Biochemist: The target is aspartate transaminase from Alphaproteobacteria, with this sequence: MISQTTSNPCSISQWAAVEALNGPQDFLPARRAVYQQRRDMVVAGLNAAEGITCPTPEGAFYVYPSCAGVIGKTSPSGKVIESDKDFAAELLEQEKVAIVFGEAFGLSPAFRVSYATSTEALQEALTRIQRFCANLT

The starting minibinder is: GPNEVIFILPFGGDNRVPLEDFKNEKKVKKLYKIFKKYMKKNEPDIKDDELIKKIFEDIVEEVRKILQ

The predicted pose of the binder on its target:
């Protein structure tokens, strides 16, 4: 079931956690705008990757995109991707991007992306993820 | 660049780690401390230090295969 069993109340809790983590200076409009820009970039960049679906989070420093669309495809190494762990390992081997696979936190097939990191590194990682997914057969 | 691993996990600093750093055990140990700190901060549901360590060791193992 790709249902909405964990809907809107979790989103409110996620926003509260974001507000609590940043201290007094972090609620300034400029800081909030930077995190929202990074969120939008990540959501768009991941949804542009073949086989990856990333819903827009309603609040958080991170997203949990699905990699269900890459399961069963073959990496340039010749390995068939059978899990998010395989996806993470092959992404690292082929494109030198390190992620945490969803099985590690009980959500499969998915992975975790944090956008509380530098915009430049994040953009390059998204480009590499898009390229890796495009090279799956 | 092509000689760097990009960690798209939150580090408080540089997310680009030169491949050559993975040959240096002191640098790998320092990287683990940073990785663990941010995993515990941003993944409160992953409370098992041994799981965090195993995830990191798998990453290091994969990078070292690239270096071979």
């Amino acid at each position: 079931m790709i249902s909405q069993t964990t809907s809107n109340p979790c989103s409110i809790s996620q926003w509260a956690a974001v507000e609590a983590l940043n201290g007094p200076q972090d609620f300034l409009p400029a800081r909030r705008a930077v995190y929202q820009q990074r969120r939008d970039m990540v959501v768009a960049g991941l949804n542009a990757a073949e086989g990856i679906t990333c819903p827009t989070p309603e609040g958080a420093f991170y997203v949990y995109p699905s990699c269900a669309g890459v399961i069963g495809k073959t990496s340039p190494s010749g390995k068939v991707i059978e899990s998010d762990k395989d996806f993470a390992a092959e992404l690292l081997e082929q494109e030198k991007v390190a992620i945490v696979f969803g099985e590690a936190f009980g959500l499969s097939p998915a992975f975790r992306v944090s956008y509380a990191t530098s915009t430049e590194a994040l953009q390059e990682a998204l480009t590499r993820i898009q390229r890796f997914c495009a090279n799956l057969t | 660049g092509p000689n760097e691993v990009i960690f798209i996990l939150p580090f408080g600093g540089d997310n680009r780690v030169p491949l050559e750093d993975f040959k240096n055990e002191k640098k790998v140990k320092k990287l683990y401390k940073i990785f663990k700190k941010y995993m515990k901060k941003n993944e409160p549901d992953i409370k098992d230090d041994e799981l965090i360590k195993k995830i990191f060791e798998d990453i290091v193992e994969e990078v070292r295969k690239i270096l071979q």

Structural biologist: Every structure here, and every verdict on whether a change strengthens, weakens or maintains binding, comes from computation rather than measurement.

Biochemist: What happens in the first round, with I8F+I66Y?

Structural biologist: Computed binding goes down, so the starting design remains the template. The binder's loop residue I8 nestles among target V97, I99, V113 and A125, while helical I66 lies against target E93 and K96. The variant cannot be placed reliably. Aromatic rings may be too bulky, but either substitution could be responsible.

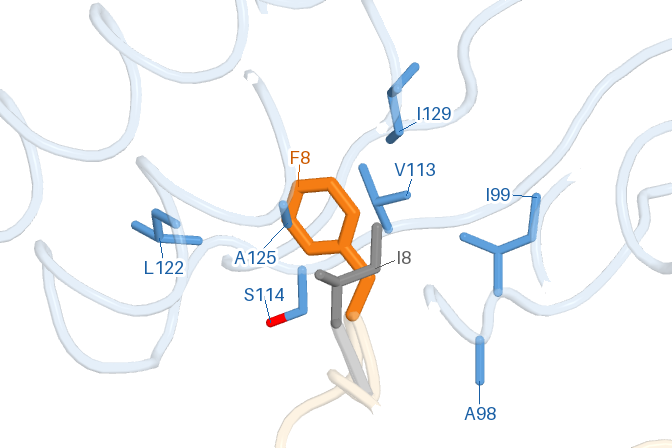
Substitution I8F is shown near target I99, V113 and A125, with the old side chain gray, the new one orange and target residues blue. Only one of the repeated predictions is pictured each time, with dashes for its possible hydrogen bonds; the discussion ignores those that don't recur across predictions.

Biochemist: What about I6W?

Structural biologist: It is a poorer predicted binder. Position 6, in the binder's first strand, keeps its backbone hydrogen bonds to target K96 and A98, but tryptophan loses isoleucine's contact with target A125. Binder G1 and E4 also lose their hydrogen bonds to target R128, suggesting that the large ring displaces the N-terminus.

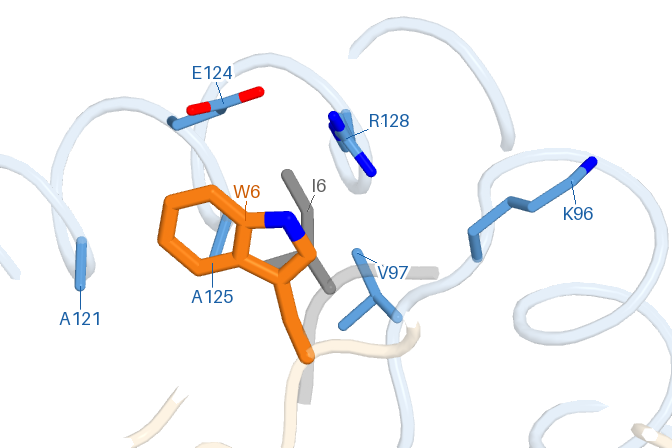
Substitution I6W is shown with target A121, E124, A125 and R128.

Biochemist: And V5Y+I6V?

Structural biologist: Predicted affinity is essentially unchanged, and the template stays. The strand seems to slip by one residue: V6 takes over V5's contacts with target L92 and K96, binder F7 now pairs with K96's backbone, and Y5 only grazes that lysine. The new contacts may offset the lost hydrogen bonds to target R128.

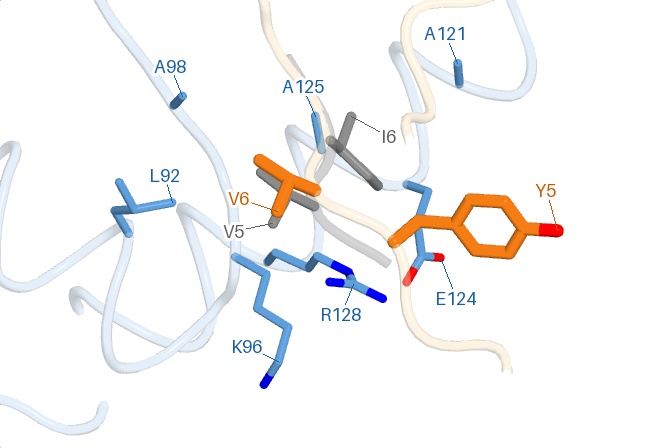
Substitutions V5Y+I6V are shown with target L92, K96, A98 and R128.

Biochemist: How does I6V+R16D+L19F fare?

Structural biologist: It is much less likely to bind, by the model. Aspartate could in principle relieve the repulsion between binder R16 and target R128, but no dependable bound structure emerges. The strand's I6 is also shortened and L19, beside target K96, enlarged, so the cause is unresolved.

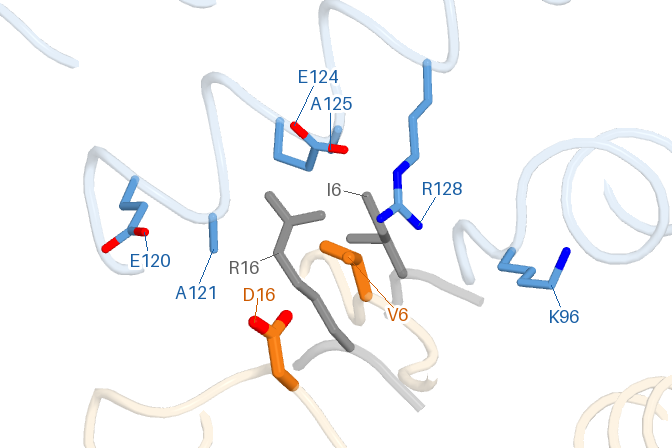
Substitutions I6V and R16D are shown with target E120, E124 and R128.

Biochemist: What does L9T+I59N do?

Structural biologist: Predicted affinity decreases sharply, and the binder's placement becomes uncertain. Its L9 contacts target V100, and I59, in its third helix, covers target L92 and A98. Making both polar probably removes useful hydrophobic packing, though their effects cannot be separated.

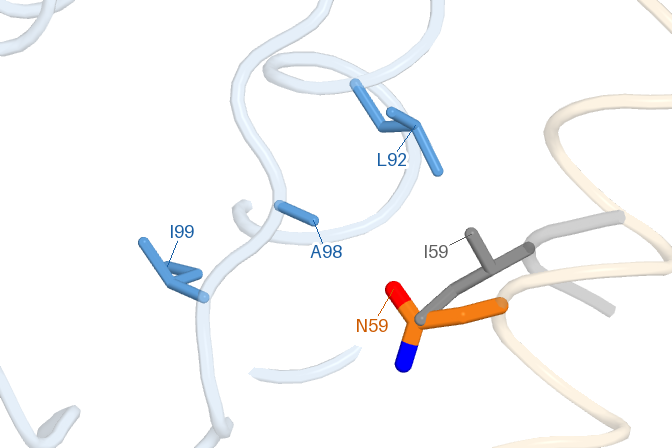
Substitution I59N is shown with target L92, A98 and I99.

Biochemist: And L19N alone?

Structural biologist: That is inferior by the score, with no trustworthy placement. Leucine, in the binder's first helix, rests against target K96. Asparagine is presumably a poor partner for lysine's hydrocarbon stem, and it may also destabilize the helix.

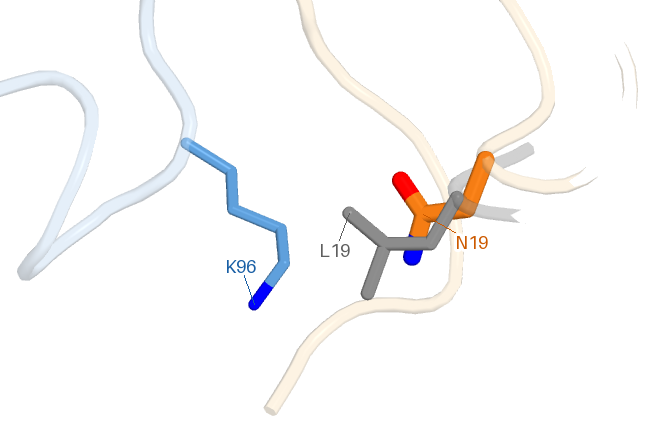
Substitution L19N is shown with target K96.

Biochemist: What comes of I8L+K41L?

Structural biologist: Computed binding goes up, and this becomes the template. L8 keeps isoleucine's pocket contacts and its backbone hydrogen bonds to target A98 and S114. In the binder's second helix, K41 has no stable partner, whereas L41 reaches target L21. That hydrophobic contact could explain the gain, as could a better fit at position 8.

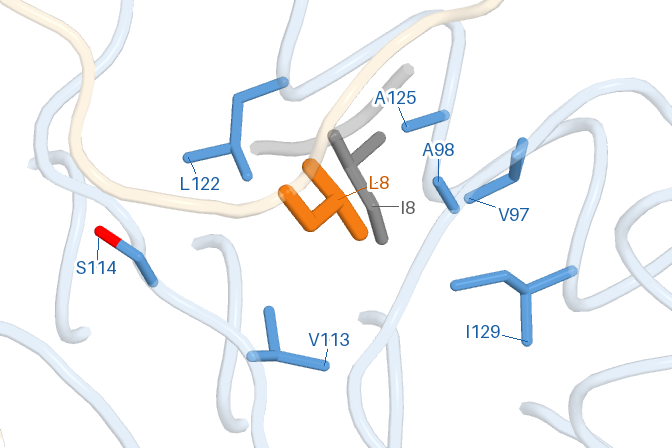
Substitution I8L is shown with target V97, V113, A125 and I129.

Biochemist: How about E4L+L19H+P44V?

Structural biologist: This is a far poorer predicted binder, with no convincing bound arrangement. In the template, E4 only brushes target K96 and R128, and P44 has no lasting partner. Losing L19's packing against K96 would echo L19N, but replacing a proline could also disturb the binder's loop.

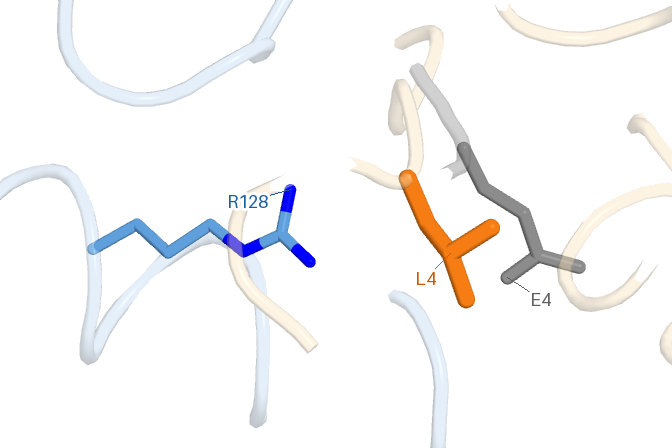
Substitution E4L is shown with target R128.

Biochemist: What about E43D+D45L in that loop?

Structural biologist: Computed binding holds about level, so neither is kept. The shorter D43 preserves the salt bridge to target R112 but loses target F105, which L45 picks up as the binder shifts. It looks like an even trade.

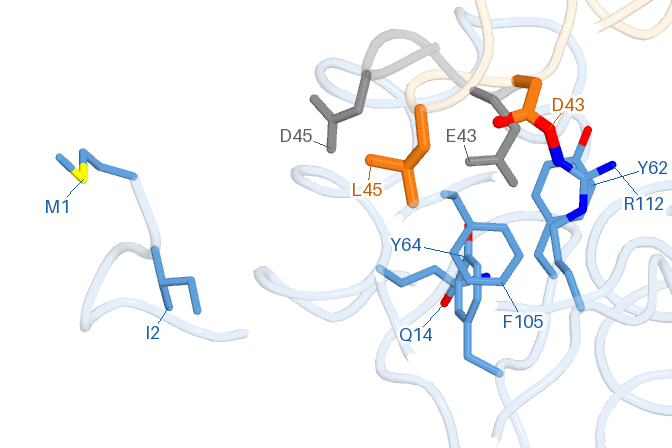
Substitutions E43D+D45L are shown with target Y62, F105 and R112.

Biochemist: What does E62R do?

Structural biologist: Predicted affinity increases, making this the new template. The glutamate in the binder's third helix sits near target E93, a like charge. Arginine forms a salt bridge there, keeps contact with target L92 and adds target A89. The binder also shifts, but turning repulsion into attraction is the likeliest explanation.

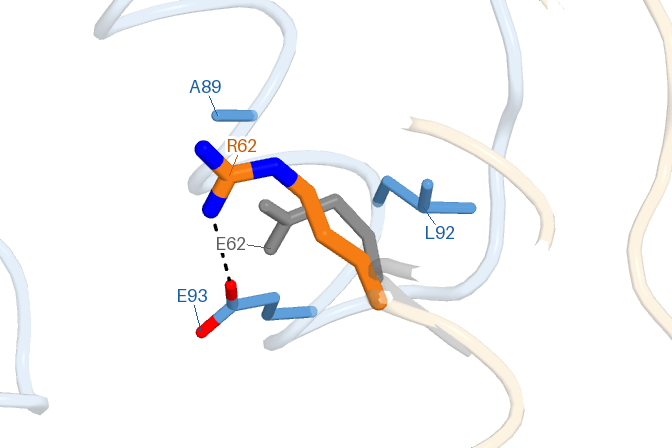
Substitution E62R is shown with target A89, L92 and E93.

Biochemist: And K65V, a turn further along?

Structural biologist: The design is less likely to bind, by the model. Binder K65 only skims target E93, but valine makes no steady contact, and binder R62 loses its packing against E93. The lysine's positive charge probably helps here, and valine also suits helices less well.

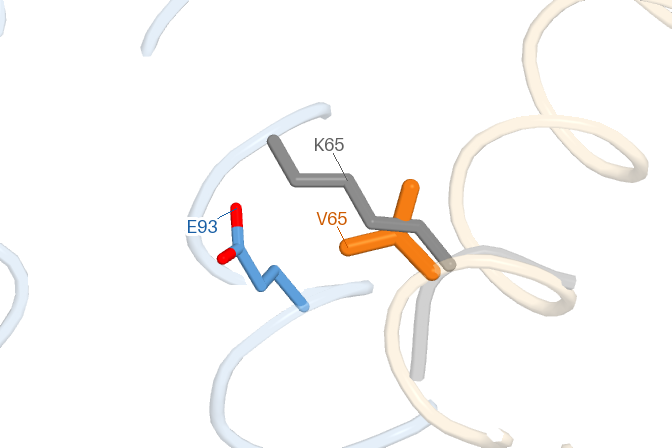
Substitution K65V is shown with target E93.

Biochemist: How does V5N+L9I turn out?

Structural biologist: Computed binding goes down steeply. N5 keeps little of valine's contact with target K96, and the strand slides: I9 leaves target V100 for L8's usual pocket, while binder F7 replaces I6 in pairing with K96. Hydrogen bonds to target R128 disappear. A similar slip is tolerated with V5Y+I6V, so sliding alone may not explain the drop.

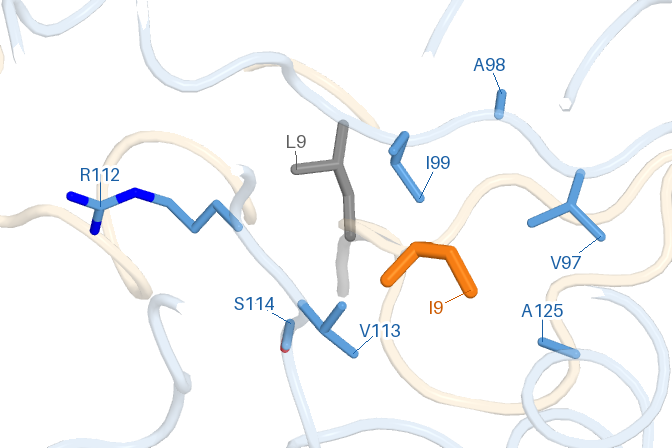
Substitution L9I is shown with target V97, I99, V113 and A125.

Biochemist: What about L51V?

Structural biologist: It is about equal by the score, and the template keeps leucine. The shorter valine, in the binder's third helix, no longer reaches target A104, so that contact seems to contribute little.

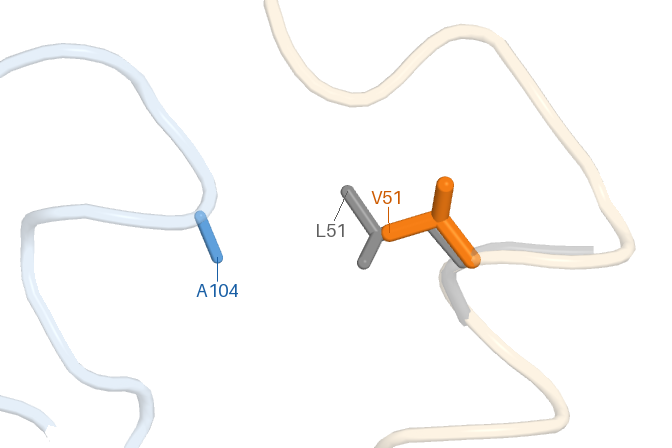
Substitution L51V is shown with target A104.

Biochemist: What happens with L9N+N42F+E43W?

Structural biologist: Predicted affinity increases greatly, and all three enter the template. W43 spreads across target Y62, V100, F105, R112 and S114. Glutamate's salt bridge to R112 is gone, but binder D45 supplies another as the complex rearranges. F42 trades asparagine's contact with target Y62 for target V18 and L21, while N9 only brushes V100 and its surroundings. The broad aromatic packing probably drives the gain, though no substitution is isolated.

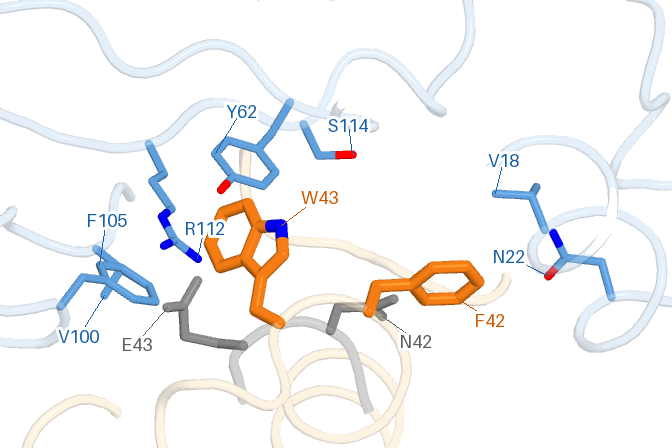
Substitutions N42F and E43W are shown with target V18, Y62, V100, F105 and R112.

Biochemist: And then F42Y?

Structural biologist: Predicted affinity barely moves, so F42 stays. Tyrosine gives up the packing against target V18 and L21 and merely grazes target A20. That suggests this patch is not the main source of the previous round's gain.

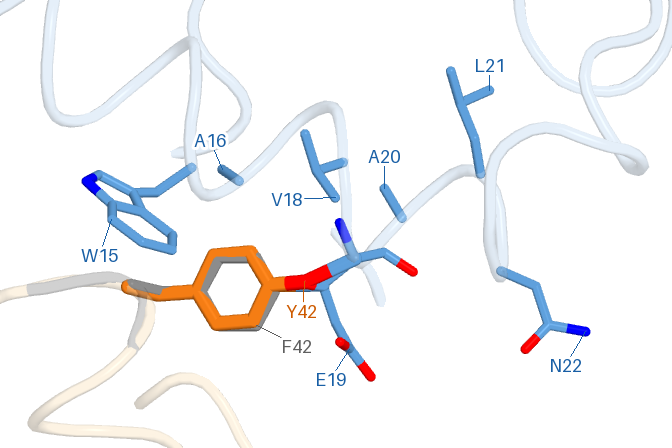
Substitution F42Y is shown with target V18, A20 and L21.

Biochemist: What does L8I+W43T do?

Structural biologist: It is far inferior by the score. I8 fills the same pocket, though without the backbone hydrogen bond to target S114. T43 hydrogen-bonds to target R112 but abandons tryptophan's other partners, and binder D45 loses its salt bridge. Removing the large ring is the likelier cause, although position 8 may contribute.

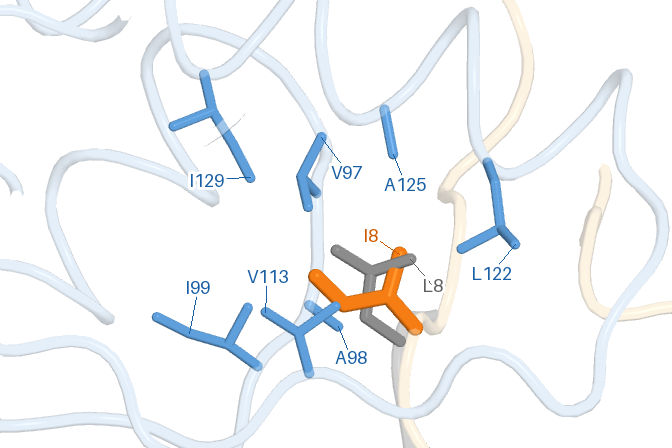
Substitution L8I is shown with target V97, I99, V113 and A125.

Biochemist: How about N15M+L19W?

Structural biologist: That makes a much poorer predicted binder. Methionine cannot replace the hydrogen bond from the binder's loop residue N15 to target T117. W19 still meets target K96, but elsewhere binder W43 loses target Y62 and binder D45 loses its salt bridge. Either substitution might be unsettling the wider interface.

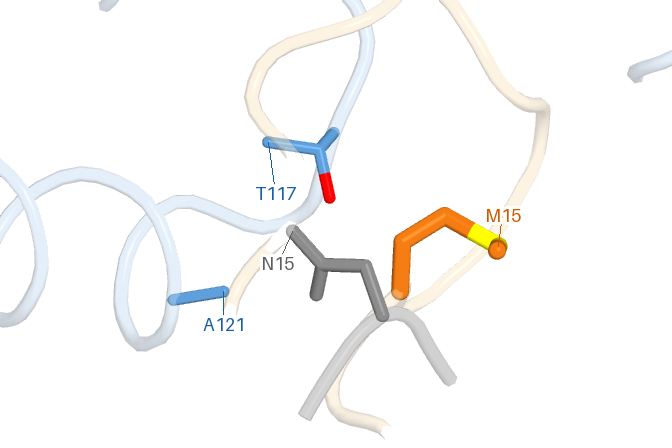
Substitution N15M is shown with target T117 and A121.

Biochemist: And E4A+R62G+V63I?

Structural biologist: Computed binding goes down. A4 retains the backbone hydrogen bond to target R128, and I63, like valine, contacts target L92. Glycine, however, forfeits R62's salt bridge to target E93 and nearly all its packing, and may loosen the helix. That is the probable cause, consistent with the E62R round.

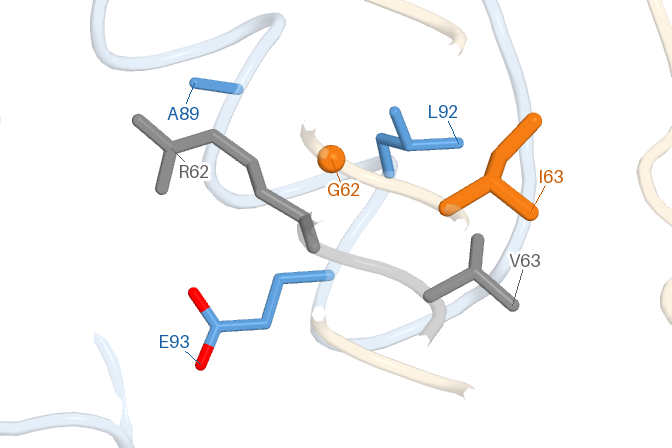
Substitutions R62G and V63I are shown with target A89, L92 and E93.

Biochemist: Which design is best overall?

Structural biologist: The template carrying I8L+L9N+K41L+N42F+E43W+E62R, a far better predicted binder than the start, with a confidently modelled interface. Its sequence is: GPNEVIFLNPFGGDNRVPLEDFKNEKKVKKLYKIFKKYMKLFWPDIKDDELIKKIFEDIVERVRKILQ

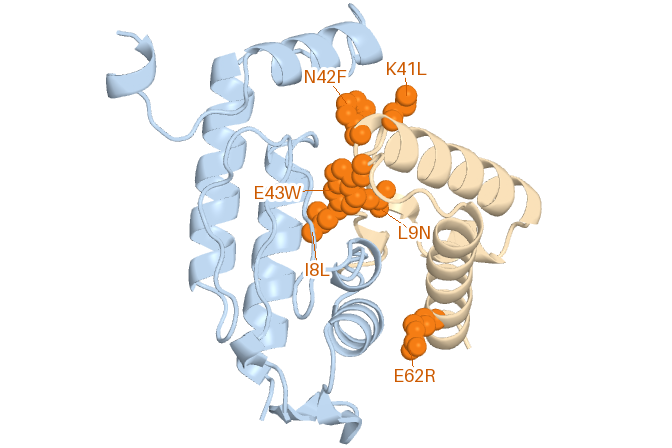
The whole final complex is shown with the target pale blue, the binder pale orange and side chains that differ from the start as orange spheres.

Biochemist: So what does this target want from a binder?

Structural biologist: The predictions favor an extended segment whose backbone pairs with target K96, A98 and S114, with aliphatic side chains at binder positions 6 and 8, the latter filling the pocket of target V97, I99, V113 and A125. They favor a large aromatic at binder 43, spanning target Y62, V100 and F105, with an acid nearby for target R112. Target E93 suits positive charges at binder 62 and 65, and target L92 suits hydrophobic residues at binder 59 and 63. Leucine at binder 19, against target K96, and a hydrogen-bonding residue at binder 15, for target T117, look worth keeping.

They disfavor tryptophan at binder 6, asparagine at 19, valine at 65 and an acid facing target E93. An aromatic at binder 8, a polar residue at 59, a small one at 43 and glycine at 62 also look risky, though each appears only alongside other substitutions.